Side-chain swaps in a minibinder against an asterid WD40 protein

The target is an anaphase-promoting complex subunit 4-like WD40 domain-containing protein from asterids.

Target sequence, possibly a single domain: MARQKLKSLITCFTPDGDYFAVLSPSGIVKIWNTKSGSLVAEWKQTDAPSEASISCMACSFIGKKRRKEHGTCLLAVGSNAGEVFAVDVFTGEEKWKSPGCHADGIVGLSFTNRGRILHTVGNDGIASEMNSESGEVVRTFKVSKTHISSSASCDEQLLAIASGKIRIFRWESGKELLKFSADGAS

Starting minibinder: SEDYEDSLFFIDLRTGEYVRFFKKDGQLVAEYEDEEYVIQLSQLANMPPEYQRTLLRILRRRR

This is the structural model for those sequences.
């Protein structure tokens, strides 16, 4: 399918800001060093089932906890078919898949807790917490009875969703904190 | 050295490959592989603060 109109670019930064990942429509992932501008890795993402479109990405350092050591740098990838999977950001080596994460497309991904927890938000109105090392779902929250058009995670503690209104949740508790209309709330 | 200081970019000098963020028609846009893409505000929220501030400054400037 030709992409003649403007579309969204799928990107993410490592948490330290030192690396920037871009996924091209052809499935090639490129990693830039943000300080030098140099391309430091390039590989093809092939794990999307039936070549379903990738909808979002997030990066974090994870691994066995030593005080100052990262085990690996993980790229989490969400598809428009509800699959979440993770690869090494620099090599594309698969770490895990979680194909039944959501019943519909993934609209948001973010890491928290120094990369140990991956939060996912689906179009299906479900938000989840996953173990970043294994891809196992730890718990889920229903955050909307209707489909979610978009989401953003703010500062690792808050989730914003758009489902007609802007609604803010706390990830830790799953509790809604705020709801307001973007159109003209007083 | 040109008028393009109102953008953020990463470029590999060996190959000339780049990604560039700039403002077009009131929207934040990325140029990548000779295509233009809209950058959604939700993507801005997930960026490191340094780049968030830079891109918001670009978006808010009037030329």
């Amino acid at each position: 399918m030709a992409r003649q109109k403007l579309k969204s670019l799928i990107t993410c930064f490592t948490p330290d800001g030192d690396y920037f990942a871009v996924l091209s429509p052809s499935g090639i992932v490129k990693i830039w060093n943000t300080k030098s501008g140099s391309l430091v890795a390039e590989w093809k993402q092939t794990d999307a089932p039936s070549e379903a479109s990738i909808s979002c990405m997030a990066c974090s350092f994870i691994g066995k906890k030593r005080r100052k050591e990262h085990g690996t740098c993980l790229l989490a990838v969400g598809s428009n078919a509800g699959e979440v999977f993770a690869v090494d950001v620099f090599t594309g080596e698969e770490k895990w898949k979680s194909p039944g994460c959501h019943a519909d497309g993934i609209v948001g991904l973010s890491f928290t807790n120094r990369g140990r927890i991956l939060h996912t938000v689906g179009n299906d109105g479900i938000a989840s917490e996953m173990n970043s090392e294994s891809g196992e779902v730890v718990r889920t929250f229903k955050v909307s009875k209707t489909h979610i058009s978009s989401s953003a995670s703010c500062d690792e503690q808050l989730l914003a969703i758009a489902s007609g209104k802007i609604r803010i949740f706390r990830w830790e508790s799953g509790k809604e904190l705020l709801k307001f209309s973007a159109d003209g709330a007083s | 050295s040109e008028d393009y200081e109102d953008s953020l970019f990463f470029i590999d000098l060996r190959t000339g490959e780049y990604v560039r963020f700039f403002k077009k028609d009131g929207q934040l846009v990325a140029e990548y592989e000779d295509e233009e893409y809209v950058i959604q505000l939700s993507q801005l929220a997930n960026m490191p603060p340094e780049y968030q501030r830079t891109l918001l400054r670009i978006l808010r400037r009037r030329r």

All structures and binding outcomes here come from computation, not experiment.

The first variant makes two swaps in the binder, Tyr32Met and Val38Leu, and ranks higher than the starting design. On the binder's third strand, Tyr32 lies against the target's Leu9, Val22, Ser24 and Trp32, whereas methionine keeps only Leu9 and Val22. On the fourth strand, Leu38 gives up valine's contact with target Leu6 but extends the backbone hydrogen bonding from target Lys7 to Leu9. Better strand pairing may explain the gain, although neither swap is tested alone. This variant becomes the current lead.

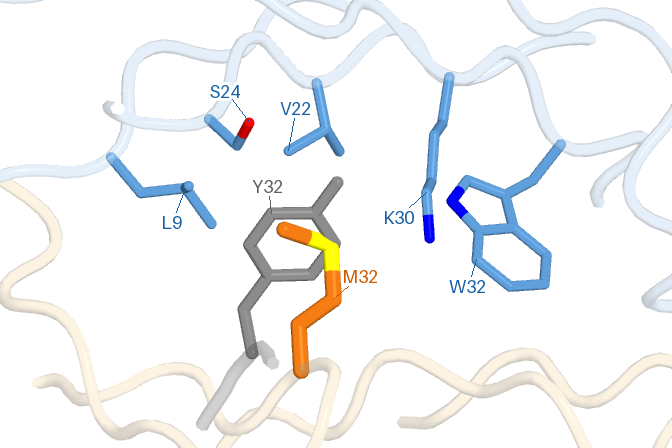
Tyr32Met is shown near target Leu9, Val22, Ser24 and Trp32, with the old side chain gray, the new one orange and target residues blue. Throughout, dashed lines are the polar contacts of just the one model drawn; the text goes by what most predictions agree on, which may be fewer bonds.

Phe10Lys with Leu38Phe gives a large predicted loss. In the current lead, Phe10 on the first strand sits among the target's Phe13, Phe20, Trp32 and Thr34. The variant cannot be placed reliably on the target, so its contacts are unknown. Burying a charged lysine in that aromatic patch is probably costly, but the bulkier ring at binder position 38 could also disturb the strand pairing. Both swaps are dropped.

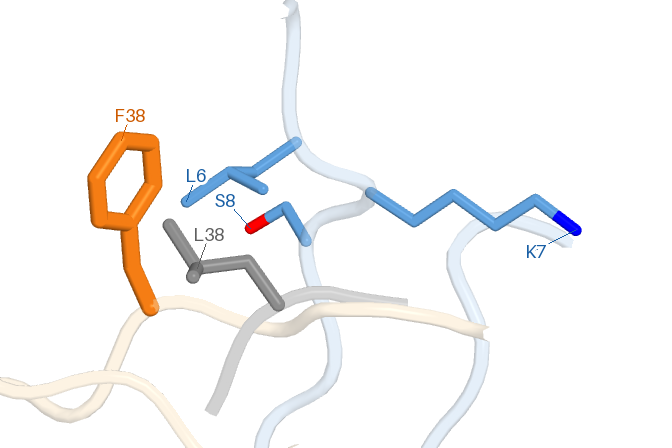
Leu38Phe is shown beside target Leu6, Lys7 and Ser8.

Asp12Ser is computed to be unfavorable and is set aside. Asp12, on the first strand, pairs its backbone with target Gly37, rests against Ser38 and hydrogen bonds to the backbone of Leu39. With serine, no dependable binding arrangement emerges. A carboxylate is a good acceptor for a backbone amide, and the shorter, neutral serine may be unable to take over that role.

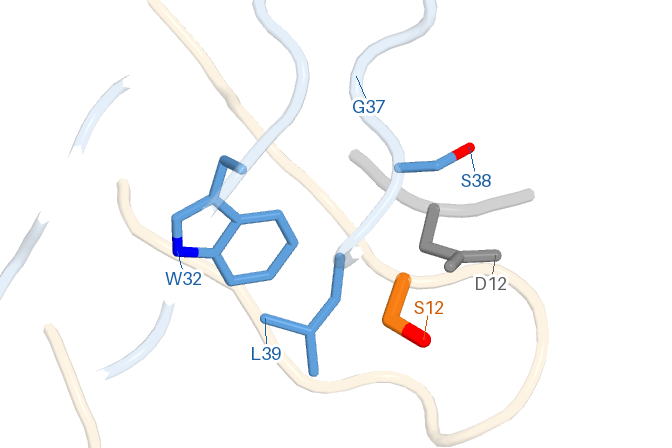
Asp12Ser is shown with target Trp32, Gly37, Ser38 and Leu39.

Ile11Glu brings a predicted gain and joins the current lead. Both side chains at this first-strand position only graze the target loop from Ser36 to Ser38, and isoleucine also brushes target Trp32. Elsewhere, binder Glu17 now meets target Leu39, while binder Glu33 comes near the like-charged target Glu42. These mixed changes do not clearly explain the gain.

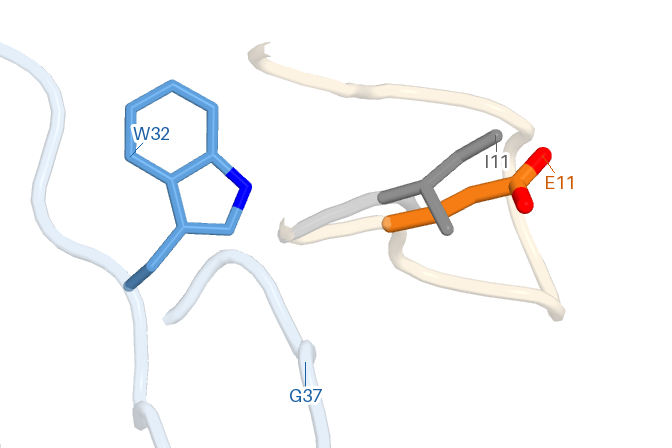
Ile11Glu is shown near target Trp32 and Gly37.

A variant combining Leu38Ala and Pro48Ala ranks far lower and is discarded. Leu38 supplies backbone pairing in the current lead, and the loop residue Pro48 leans on target Phe13; the variant's placement is too uncertain to compare. Alanine is a weaker strand former than leucine and lacks proline's rigid ring, so either swap could loosen the interface.

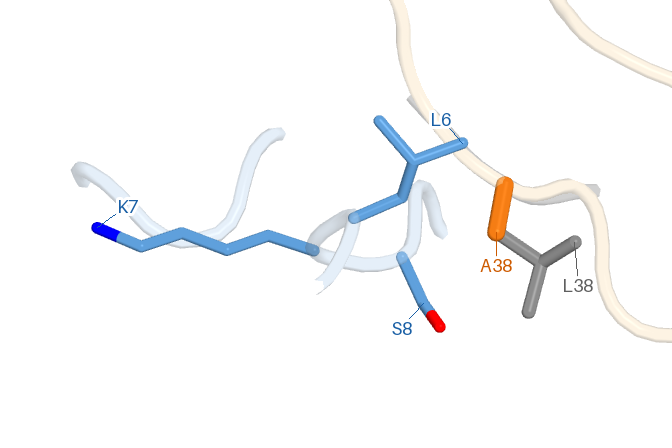
Leu38Ala is shown with target Leu6, Lys7 and Ser8, with the variant superimposed on the earlier design's pose.

Together, Glu17Trp, Pro48Arg and Tyr51Trp are computed to be strongly unfavorable. Before the swaps, Glu17 on the second strand forms a salt bridge with target Lys30, while Pro48 and the second helix's Tyr51 both contact target Phe13. Afterward there is no trustworthy model of the complex. The larger side chains may crowd the interface, but their effects cannot be separated, and none is kept.

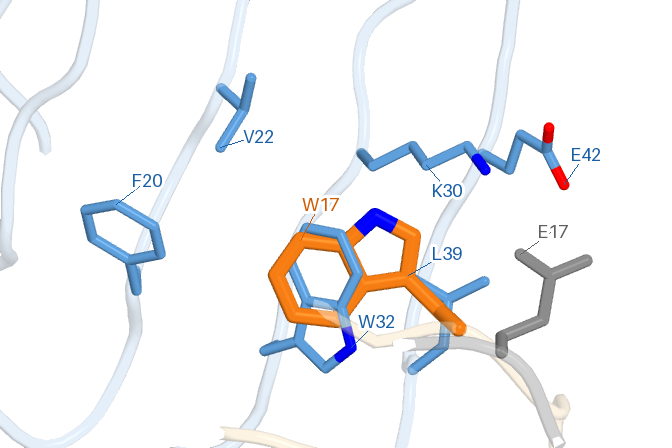
Glu17Trp is shown near target Lys30, Trp32, Leu39 and Glu42, with the variant superimposed on the earlier design's pose.

Tyr37Phe leaves the ranking about the same. On the fourth strand, phenylalanine preserves tyrosine's contacts with target Lys7, Leu9 and Pro25 and adds Ser8, suggesting that the ring does most of the work here. Binder Gln43 loses its hydrogen bonds to target Thr11, while binder Glu11 and Arg14 gain bonds to the target backbone at Gly37 and Leu39. These shifts may offset one another, and the current lead keeps tyrosine.

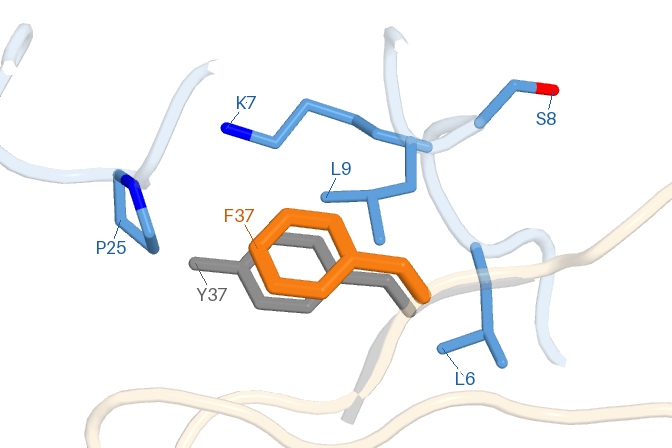
Tyr37Phe is shown with target Lys7, Ser8, Leu9 and Pro25, with the old binder superimposed on the new pose.

Glu11Arg is also computed to be roughly neutral. Where glutamate only skims the target, Arg11 makes a backbone hydrogen bond with target Gly37, and binder Tyr51 picks up a contact with target Gly17. Tolerance of a charge reversal suggests that the earlier gain at this position does not depend on negative charge. Glu11 stays.

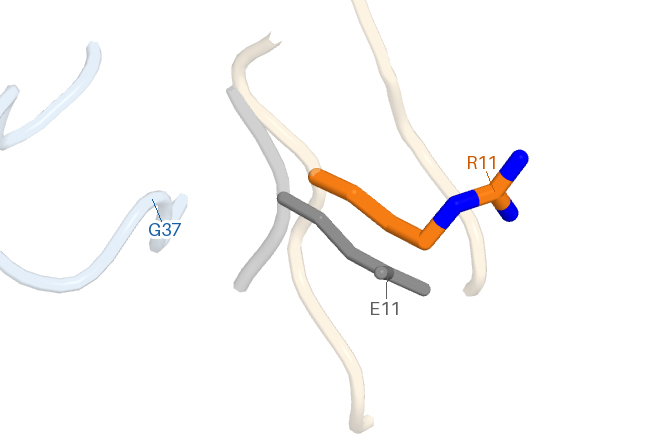
Glu11Arg is shown beside target Gly37.

With Tyr51His, the result is a predicted loss. Tyrosine lies against target Phe13, whereas histidine leaves that ring and hydrogen bonds to the backbone of target Thr34. Binder Leu44 comes into contact with Phe13, among other shifts. The smaller, more polar ring probably covers this hydrophobic surface less well, and tyrosine is retained.

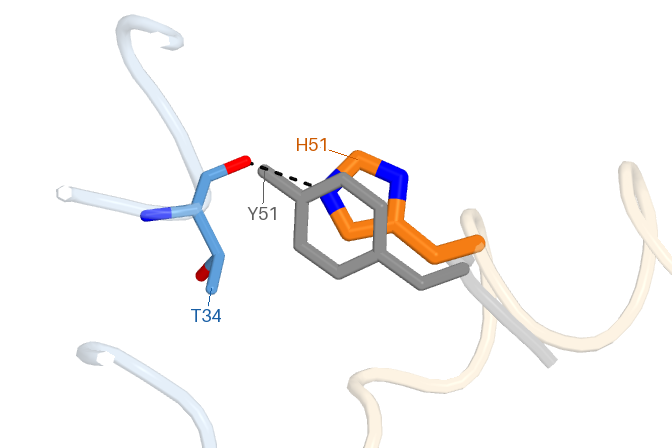
Tyr51His is shown with target Thr34, with the old binder superimposed on the new pose.

The combination of Glu17Ile, Glu33Ala and Leu38Arg ranks lower and is not carried forward. In the current lead, both glutamates form salt bridges with target Lys30. Ile17 offers only nonpolar contact with Lys30 and Leu39, and Ala33, in a loop, makes no lasting contact. Arg38 preserves the backbone pairing, touches target Leu6 and hydrogen bonds to target Ser8. Leaving Lys30 without an acidic partner plausibly outweighs both those additions and the relief of repulsion from target Glu42.

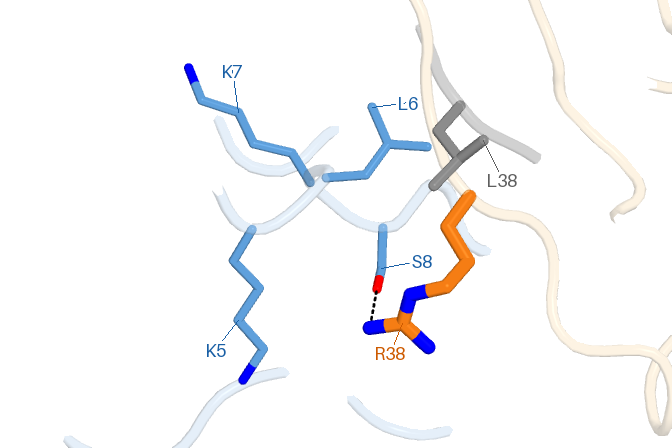
Leu38Arg is shown alongside target Lys5, Leu6, Lys7 and Ser8.

Gln40Pro is computed to be favorable and enters the current lead. In the loop after the fourth strand, glutamine hardly reaches target Ser8, but proline settles against it. Proline also restricts the backbone, so it may hold this loop in a shape that suits the target.

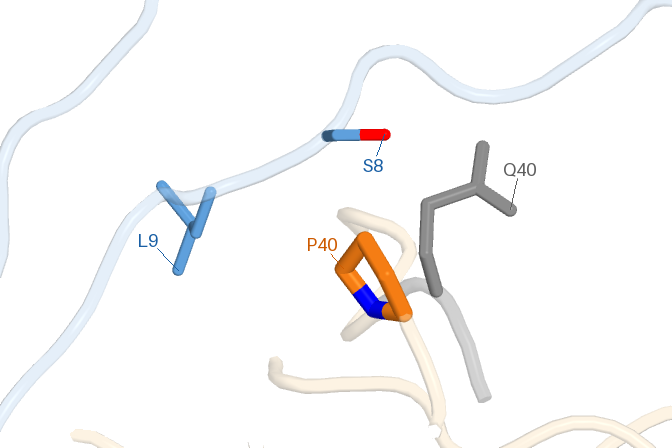
Gln40Pro is shown with target Ser8 and Leu9.

Tyr37Phe, tried again with Pro40 in place, now ranks lower. The ring still meets target Leu9 and Pro25, but this time it loses Lys7 and does not gain Ser8. Binder Gln43 also loses its hydrogen bond to the backbone of target Thr11. The neighboring proline may leave less freedom to adjust, which would explain how one swap can fare differently in two backgrounds. Tyr37 remains.

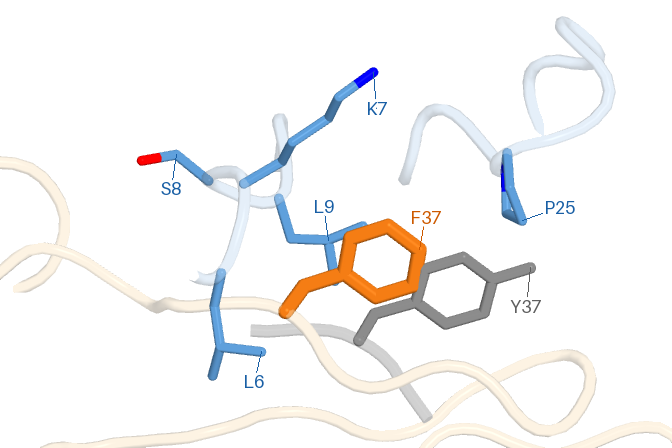
Tyr37Phe is shown among target Leu6, Lys7, Ser8, Leu9 and Pro25.

Leu13Pro, Glu33Asp and Glu50Arg together yield a predicted gain, and all pass into the current lead. The loop residue Pro13 lightly brushes target Ser36 to Ser38, where leucine has no persistent contact. Asp33 keeps the salt bridge to target Lys30 with a shorter side chain, and position 50 on the second helix stays off the target either way. The contacts offer little explanation, and no single swap can take the credit.

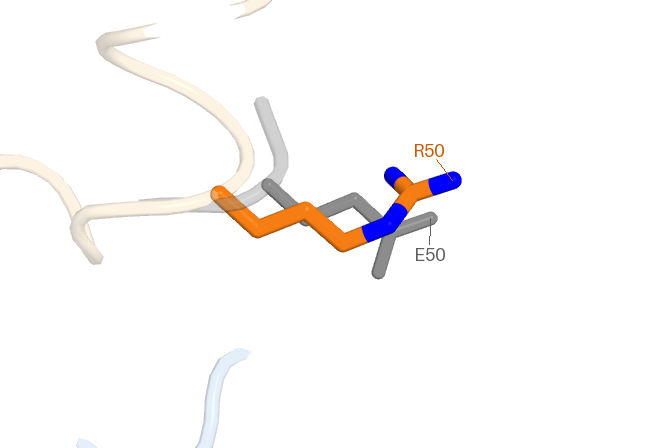
Glu50Arg is shown with no target residue near enough to draw.

Pairing Val29Ile with Met32Phe produces essentially no predicted change. On the third strand, Phe32 reaches beyond target Leu9 and Val22 to Ser24, Lys30 and Trp32, while Ile29 has a looser contact with target Leu6 than valine does. Binder Asp33 also loses its salt bridge to Lys30. Broader packing may be canceled by these losses, and the current lead is unchanged.

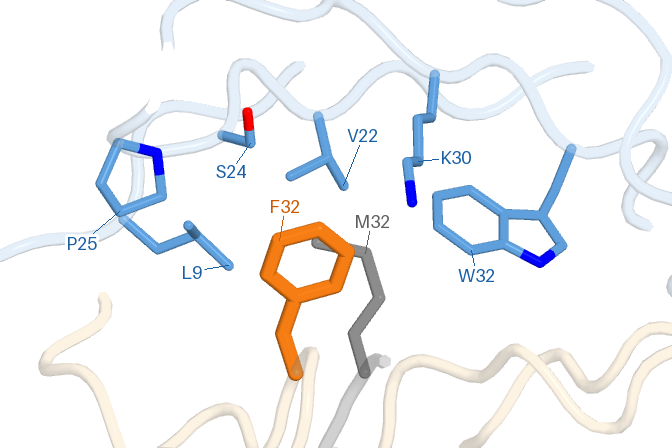
Met32Phe is shown with target Leu9, Val22, Ser24, Lys30 and Trp32.

A variant carrying Asp33Glu, Leu41Arg and Asn46Gln is computed to be unfavorable. The salt bridge to target Lys30 survives, and position 41 on the first helix has no stable target contact before or after. On the same helix, Asn46 rests on target Ala152 and hydrogen bonds to the backbone of Ser153, whereas the longer glutamine bonds to the backbone of target Leu109 instead. That shift may be costly, though the other swaps could contribute. None is adopted.

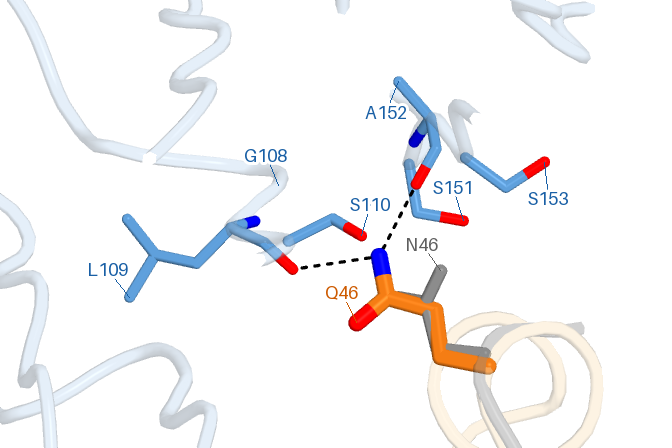
Asn46Gln is shown near target Leu109, Ser151, Ala152 and Ser153.

Tyr37Val with Ile39Val ranks far lower and is rejected. Val37 still touches target Lys7 and Leu9 but no longer reaches Pro25, while the loop residue Val39 keeps isoleucine's contact with Leu9. Although some contacts form elsewhere, binder Phe10 parts from target Phe13, and binder Asp12 and Gln43 lose hydrogen bonds to target Gly37 and Leu9, respectively. Trimming these side chains seems to alter how the whole binder sits.

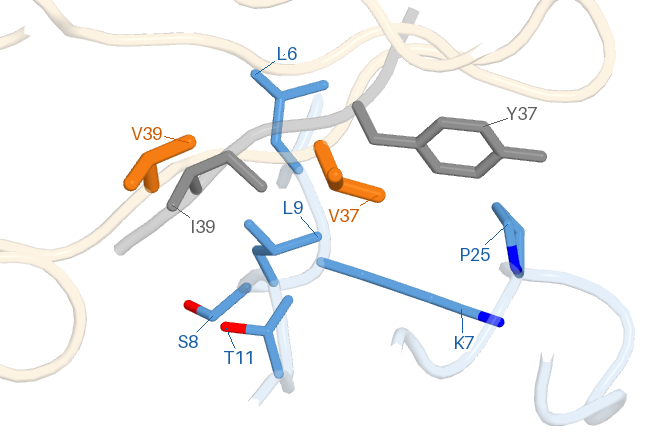
Tyr37Val and Ile39Val are shown with target Lys7, Leu9, Thr11 and Pro25.

The best design overall carries Ile11Glu, Leu13Pro, Tyr32Met, Glu33Asp, Val38Leu, Gln40Pro and Glu50Arg. It ranks far higher than the start, and its interface is predicted with confidence.

Final sequence: SEDYEDSLFFEDPRTGEYVRFFKKDGQLVAEMDDEEYLIPLSQLANMPPRYQRTLLRILRRRR

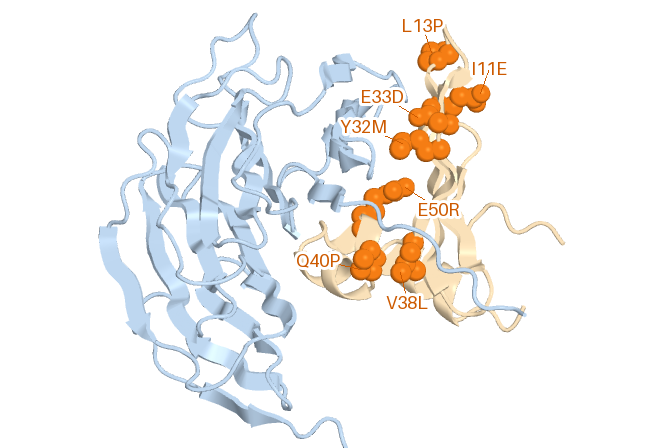
The final complex is shown with the target pale blue, the binder pale orange and side chains that differ from the start as orange spheres.

The predictions favor a binder that covers the target's aromatic patch of Phe13, Phe20 and Trp32 with hydrophobic side chains, here Phe10, Val19, Phe21, Met47, Pro48 and Tyr51. Along the target stretch from Lys7 to Leu9, they favor backbone pairing through binder Leu38, flanked by tyrosine at 37 and proline at 40, with a nonpolar residue such as methionine at 32. The preferred polar anchors are binder Asp12 against the backbone of target Leu39, an acidic partner such as Asp33 for target Lys30, and possibly Asn46 against target Ser153.

The single swaps argue against serine at binder position 12, histidine at 51 and, once Pro40 is present, phenylalanine at 37. The combined swaps warn, less specifically, against putting charge into the aromatic patch, replacing Pro48, shrinking the side chains at binder positions 37 to 39, or leaving target Lys30 with no acidic side chain nearby.